Target, YcdB/YcdC domain-containing protein: MIERLIKLTLILSFCYSTCYAQQLHQTKENTMALIELTNISTQAAPNLQQLLDNNELNFKLVLTIEVMHNQQPVTLYRFEPQETMQLHNQHISFLLDNNTGKLEGFVRLLPKYQSSKAQVDKDKALSITLKFLETYAPDLLNNFNNNWIDTHDEQIIVDGKKVTLTGMKVKCRDLNTGLYFWTIIAPDETVMVFERDVEWDFIRAGRQTQKWLHDSWLSKNL

Starting minibinder: DTFEEFYNLAKKLKISQEEFLKNLELLIKYSEKEYEKNVKSGELKDKGDKKEYYEMKKELKNILEYGKKNGLTKEKVKEFYKKYVAK

Predicted complex (target, then binder):
């Protein structure tokens, strides 16, 4: 808490500083089945196919863009059921570190996750999160704090109508870096969302790290 | 060691403790405006994040009020810890 206050006090004493590189020359029209992406990234990250159901492996690549996650170059890969990008609709997206292939973020927002009455309980959500981290981010298990666990709603458009997806969000902070990470666990015990290395500014009451996996932000920053 | 960190920061910035507390008050006002903006826009919607913000703001206000009344001496830092933290 105090370390974050000291950091913010120094910033507010003066100056803005914001700088990120965005490479718009990456093609937006690459069409590649999701199974091909998971094969490409096998060496740098654990097998991404094991996150997905077989019917999800047929999603089409609708956007590839090299961007920044904090100061790290990453690549966003966005997949949708059809070859044309439809922001705010269902998607499966990955954010991969350009240097290591490390999974920096994963979003799976699908109609099957529409809100239900039976969410996993907090202990189950945490257990699933820890098992996910063993495979996809084992370095985060070293020294972290679980800040809170509670339900989280996202909205997507399905057949022209807004629907609510609900999962159990497990929000944590890496105590070695001070950066945040979280999962969102669906009622079927699958992982809907994983984001890591997120800078949170408590004085500004929000995330400062780029939101490339979030469609409202993406629509304003493409 | 909360006030000790603020005391050391004020010395590091080479400003008076009174000026530092003024800046802290402005920081809290700024933060409340940003919070309301982010709640209204939907960027801050999770109950856990709202709760953590409230606890941080409460701690900052306690530091401000105590420091205005008592100053930011080493002795007062220990007294603040006993009164607001170590319970």
């Amino acid at each position: 808490m105090i370390e974050r206050l000291i950091k913010l006090t120094l910033i507010l004493s003066f100056c803005y500083s914001t700088c990120y590189a965005q490479q718009l020359h990456q093609t937006k029209e690459n069409t590649m089945a999701l199974i091909e992406l998971t094969n490409i990234s096998t060496q740098a990250a654990p097998n991404l196919q094991q996150l997905l159901d077989n019917n999800e492996l047929n999603f089409k690549l609708v956007l590839t863009i090299e961007v920044m996650h904090n100061q790290q170059p990453v690549t966003l890969y966005r997949f949708e059921p059809q070859e044309t990008m439809q922001l705010h609709n269902q998607h499966i997206s990955f954010l991969l570190d350009n240097n290591t292939g490390k999974l920096e973020g994963f979003v799976r927002l699908l109609p099957k996750y529409q809100s239900s009455k039976a969410q996993v309980d907090k202990d189950k959500a945490l257990s699933i999160t820890l098992k996910f981290l063993e495979t996809y981010a084992p370095d985060l298990l070293n020294n972290f704090n679980n800040n809170w666990i509670d339900t989280h709603d996202e909205q997507i458009i399905v057949d022209g109508k807004k629907v609510t997806l609900t999962g159990m969000k497990v929000k944590c902070r890496d105590l070695n870096t001070g950066l945040y990470f979280w999962t969102i666990i669906a009622p079927d015990e699958t992982v809907m969302v994983f984001e890591r290395d997120v800078e949170w500014d408590f004085i500004r009451a929000g995330r400062q790290t780029q939101k490339w996996l979030h469609d409202s932000w993406l629509s304003k920053n493409l | 060691d909360t006030f000790e960190e603020f005391y050391n920061l004020a010395k590091k910035l080479k400003i008076s403790q009174e000026e530092f507390l003024k800046n802290l008050e402005l920081l809290i006002k700024y933060s409340e405006k940003e919070y309301e903006k982010n709640v209204k826009s939907g960027e801050l919607k999770d109950k856990g994040d709202k709760k953590e913000y409230y606890e941080m703001k409460k701690e900052l206000k306690n530091i401000l009020e105590y420091g205005k009344k008592n100053g930011l001496t080493k002795e007062k830092v220990k007294e603040f810890y006993k009164k607001y933290v170590a319970k």

All structures and binding outcomes here are computed predictions, with no measurements behind them.

## Round 1

L27A+E43K+L44N seems to diminish predicted affinity sharply. In the parent sequence, L27 and L44 rest against target I203 and W200, and E43 forms a salt bridge with target K211. The variant cannot be placed reliably, plausibly because it strips away hydrophobic surface and reverses a paired charge. The edits are dropped.

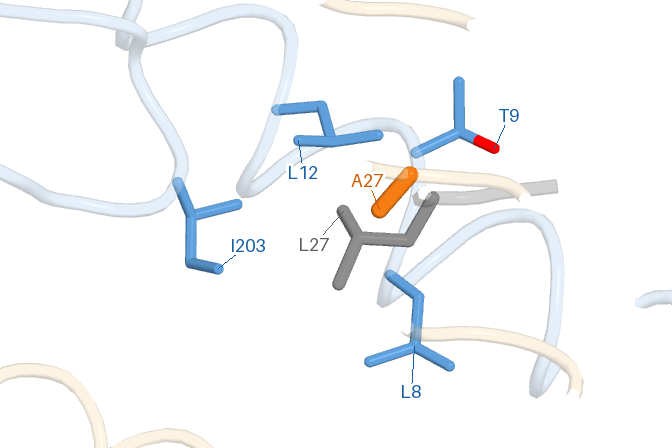
L27A near target L8, T9, L12 and I203, with the old side chain gray, the new one orange and target residues blue. Only one of the repeated predictions is pictured each time, with dashes for its possible hydrogen bonds; only those that persist from model to model count as bonds in the text.

## Round 2

When F6L+L9R+L13V is applied, predicted binding should stay about the same. The pose shifts, and binder helix 1 gives up F6's contact with target I2 and L9's slight touch on target I6. Those contacts appear dispensable at this stage. The parent sequence stays.

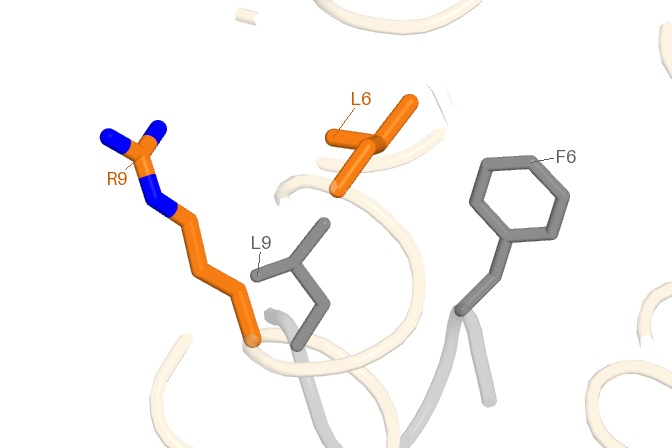
F6L+L9R, with the old binder laid onto the new pose and no target residue close enough to draw.

## Round 3

Flagging E4K+Y35F+A86L: probably tighter than the parent sequence, as modelled. Binder residue 35 loses its hydroxyl but stays against target A205, L86 grazes target R173, and K4 makes no lasting contact. The pose shifts, and no single contact explains the gain. All three edits carry forward.

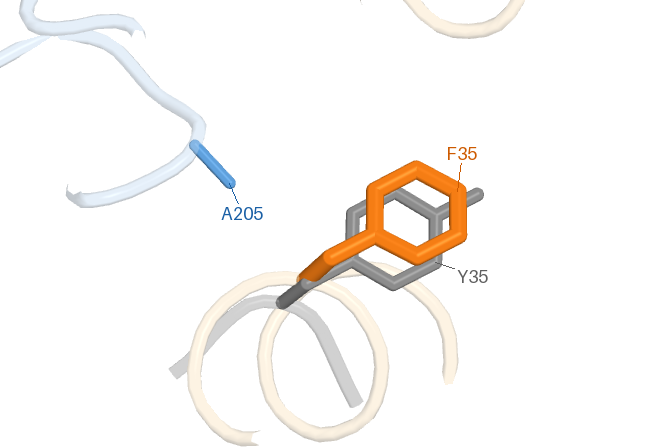
Y35F beside target A205.

## Round 4

Under F35I+K45R+D49E, binding is predicted to be strongly disfavoured. The longer E49 keeps the salt bridge to target K171 but loses D49's hydrogen bond to target W148, and binder L44 leaves target W200. These losses may outweigh R45's new salt bridge to target E154, while I35 still meets target A205. None is kept.

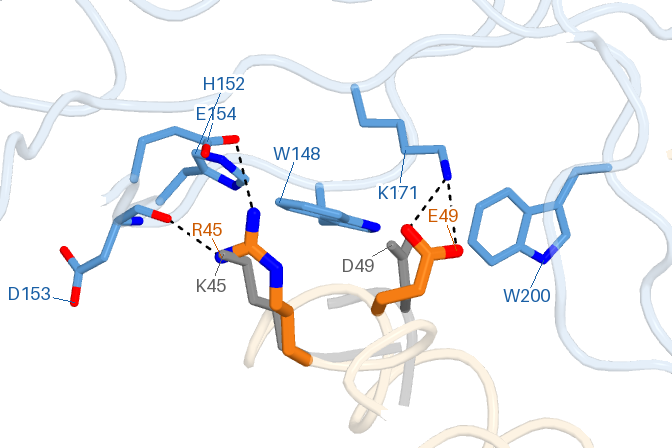
D49E+K45R among target W148, D153, E154, K171 and W200.

## Round 5

The K50R+M56K+K57A variant looks like a better binder in the prediction. Of these helix 3 positions, only 56 touches the target, lying against its F202 before and after. The gain may be indirect: binder S31 now hydrogen-bonds to the F202 backbone, binder E52 contacts the same residue, and binder L44 reaches target A205. This becomes the parent sequence.

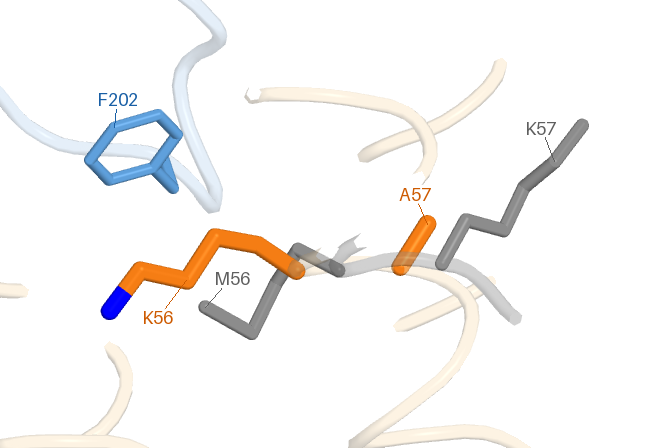
M56K+K57A beside target F202.

## Round 6

L9E+L13M+L27D seems to cut modelled affinity severely. D27 puts a carboxylate against target I203, a hydrophobic side chain that leucine presumably suits better. E9 and M13 make no stable contact, the pose moves, and binder T2 loses its hydrogen bonds to target D201. The edits are discarded.

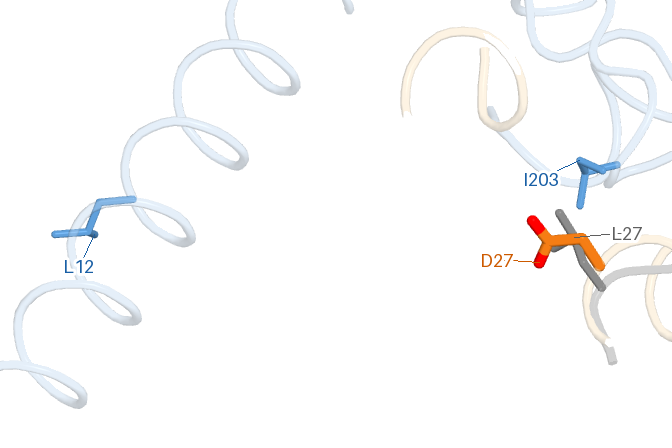
L27D beside target L12 and I203.

## Round 7

When E43Q+K47R+K87L is applied, computed binding should weaken greatly. Neutral Q43 loses the salt bridge to target K211, a likely cost, whereas binder positions 47 and 87 have only marginal contacts to lose. Binder E52 also leaves target W148, and binder K56 nears the like charge of target R173. The parent sequence stands.

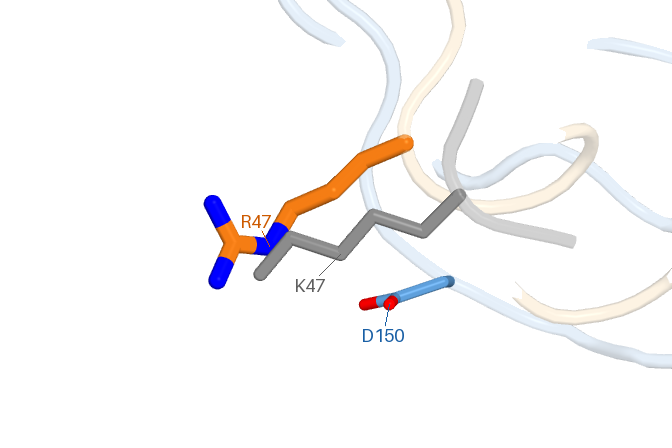
K47R near target D150.

## Round 8

Flagging D1H+N23M+D46Y: predicted to be far looser than the parent sequence. Binder loop residue D46 normally sits against target W148, hydrogen-bonds to target H152 and pairs with target K169. A bulky, neutral tyrosine probably cannot do all this, though the variant has no reliable pose to inspect. It is dropped.

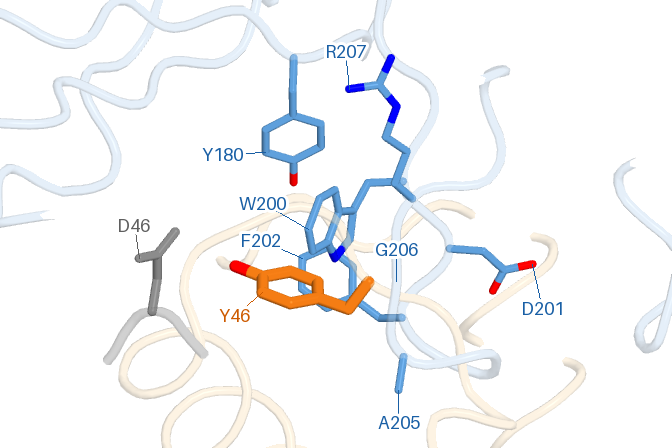
D46Y, with the variant laid onto the earlier design's pose, showing target Y180, W200, F202 and R207.

## Round 9

Under E5A+I15T+L44F, interaction with the target is expected to be disfavoured. Only position 44 is in contact, where phenylalanine keeps target W200 and A205 and adds G206. Binder E43 gains contacts too, but binder E52 stops packing against target N147 and W148, so the larger ring may disturb the neighbouring fit. Nothing carries forward.

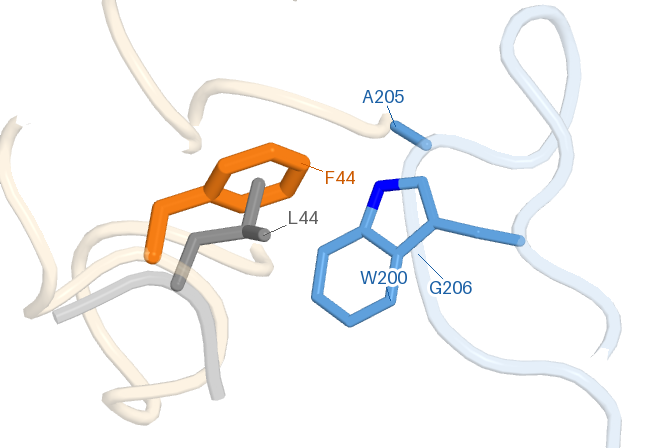
L44F against target W200, A205 and G206.

## Round 10

The L27M+E34L+E43V variant looks like a much worse binder, as modelled. V43 cannot pair with target K211, and helix 2 slips: residue 27 moves from target I203 to F202, and residue 34 from target R204 to D201. Binder F3 and Y30 also leave I203. Both the lost charge and the slip may matter, and the variant is set aside.

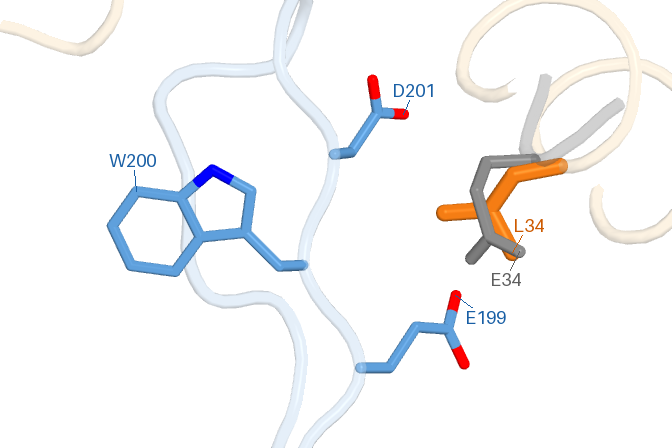
E34L near target E199, W200 and D201, with the old binder laid onto the new pose.

## Round 11

F3W+L44F+E52P seems to lower predicted affinity steeply. In a shifted pose, P52 abandons target N147, W148 and F202 for R173, W3 loses target I203, and F44 keeps only target W200. Proline cannot supply E52's hydrogen bond to N147 and may distort helix 3. The parent sequence remains.

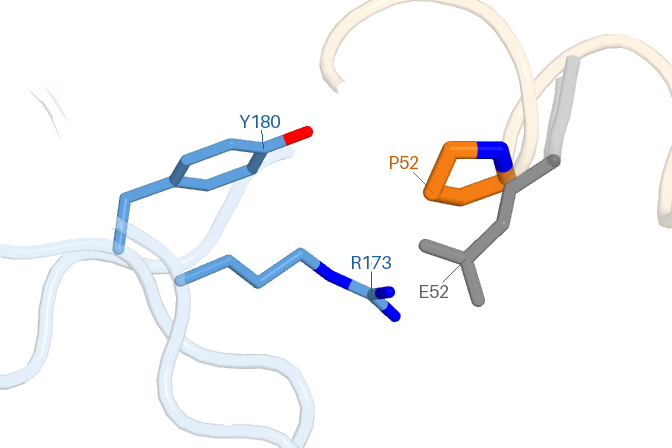
E52P near target R173 and Y180, with the old binder laid onto the new pose.

## Round 12

When T2S+G48W+K56I is applied, modelled binding should weaken markedly. S2 and I56 keep their partners, and W48 gains packing against target W148 and a hydrogen bond to target D150. However, the pose shifts and binder E52 loses target N147 and W148, perhaps displaced by the added bulk. The edits are dropped.

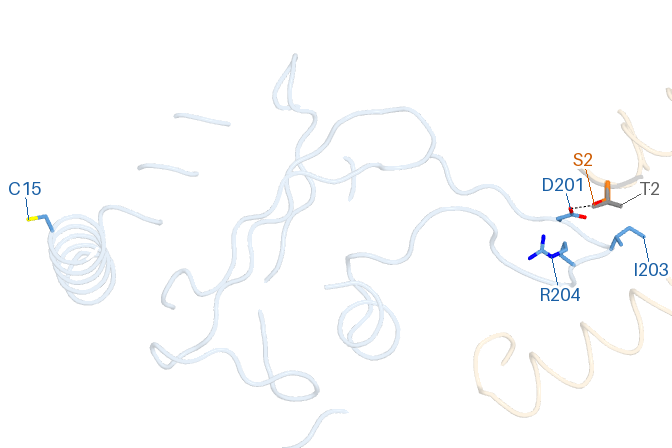
T2S near target C15, D201, I203 and R204.

## Round 13

Flagging E34M+L64K+F80L: expected to bind more tightly than the parent sequence. M34 lies against target R204 as glutamate does, and K64 and L80 make no lasting target contact. Binder Y53 and A57 gain target F202 and binder F6 gains target L5, although some other contacts with F202 and I203 go. Repacking may explain the gain, and all three edits are kept.

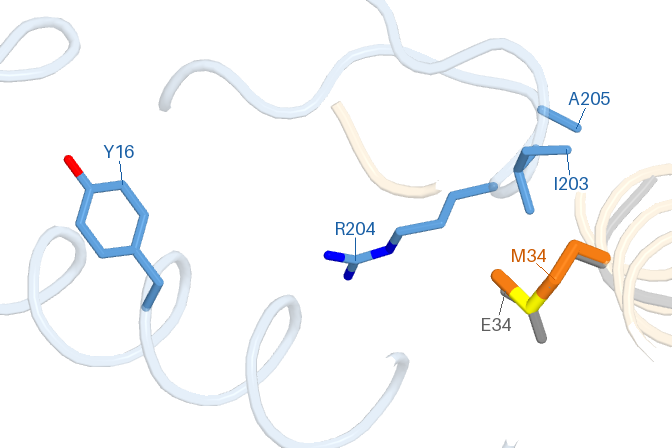
E34M near target Y16, I203, R204 and A205.

## Round 14

Under L26A+L27Q+G48E, binding is predicted to be heavily disfavoured. The helix 2 leucines cover target I2, I6 and I203, and small A26 and polar Q27 surrender nearly all of that. E48 also approaches the like charge of target D150, and binder T2 loses its hydrogen bonds to target D201. Each could contribute, and nothing is retained.

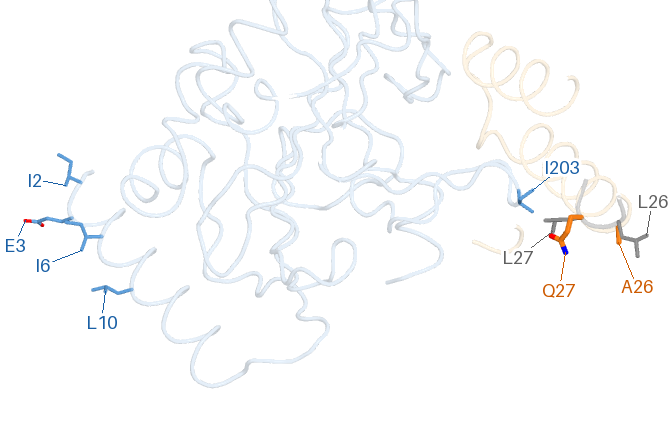
L27Q+L26A near target I2, I6, L10 and I203.

## Round 15

The L9R+N38V+A57Q variant looks like a far poorer binder in the prediction. V38 cannot make N38's hydrogen bonds to the backbone of target R204 and A205. The pose shifts, Q57 only brushes target F202, and R9 loses target L5 and L8. L9R is tolerated in round 2, but has less contact to lose there. The edits are dropped.

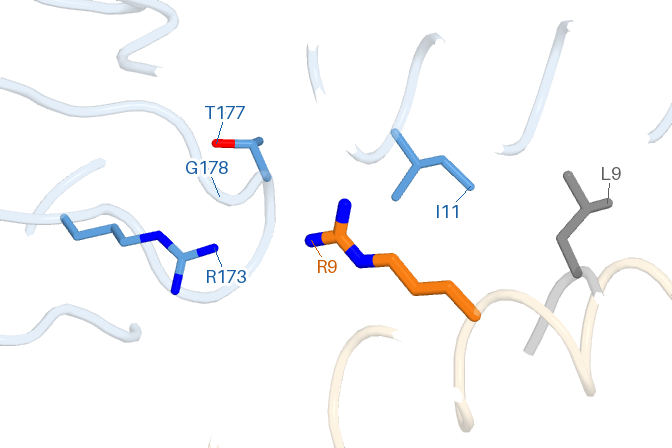
L9R near target I11, R173, T177 and G178, with the old binder laid onto the new pose.

## Final design

The best design combines the edits of rounds 3, 5 and 13. It is predicted to bind far better than the start, with a confidently modelled interface.

Final sequence: DTFKEFYNLAKKLKISQEEFLKNLELLIKYSEKMFEKNVKSGELKDKGDRKEYYEKAKELKNIKEYGKKNGLTKEKVKELYKKYVLK

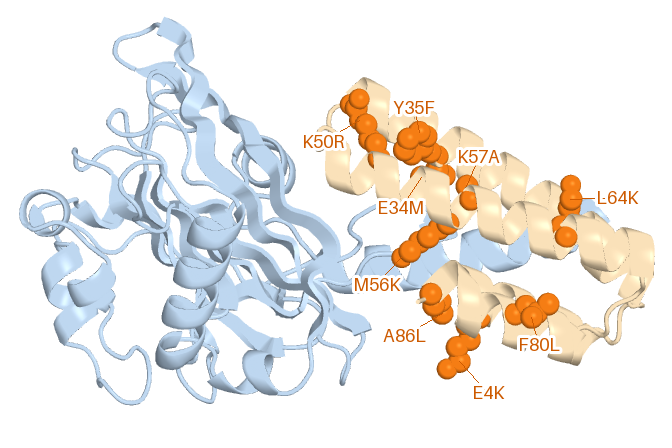
The final complex, with the target pale blue, the binder pale orange and side chains that differ from the start as orange spheres.

## What the target wants

No edit is tested alone, so these preferences are inferred. The predictions favour hydrophobic cover for target I2, I6 and I203 from binder L26, L27 and Y30; every variant replacing L27 fares far worse, even with methionine. They also favour surrounding target F202 with binder Y53, K56 and a small A57, and meeting target A205 with F35 and L44.

The favoured polar anchors on the binder are acids: E43 for target K211, D46 for target H152 and K169, D49 for target W148 and K171, and E52 for target N147 and W148. Binder T2 and N38 add hydrogen bonds to target D201 and the R204–A205 backbone.

The predictions argue against removing those acids, lengthening D49, making binder position 27 polar, or adding bulk at binder positions 44 and 48, even when that creates new contacts.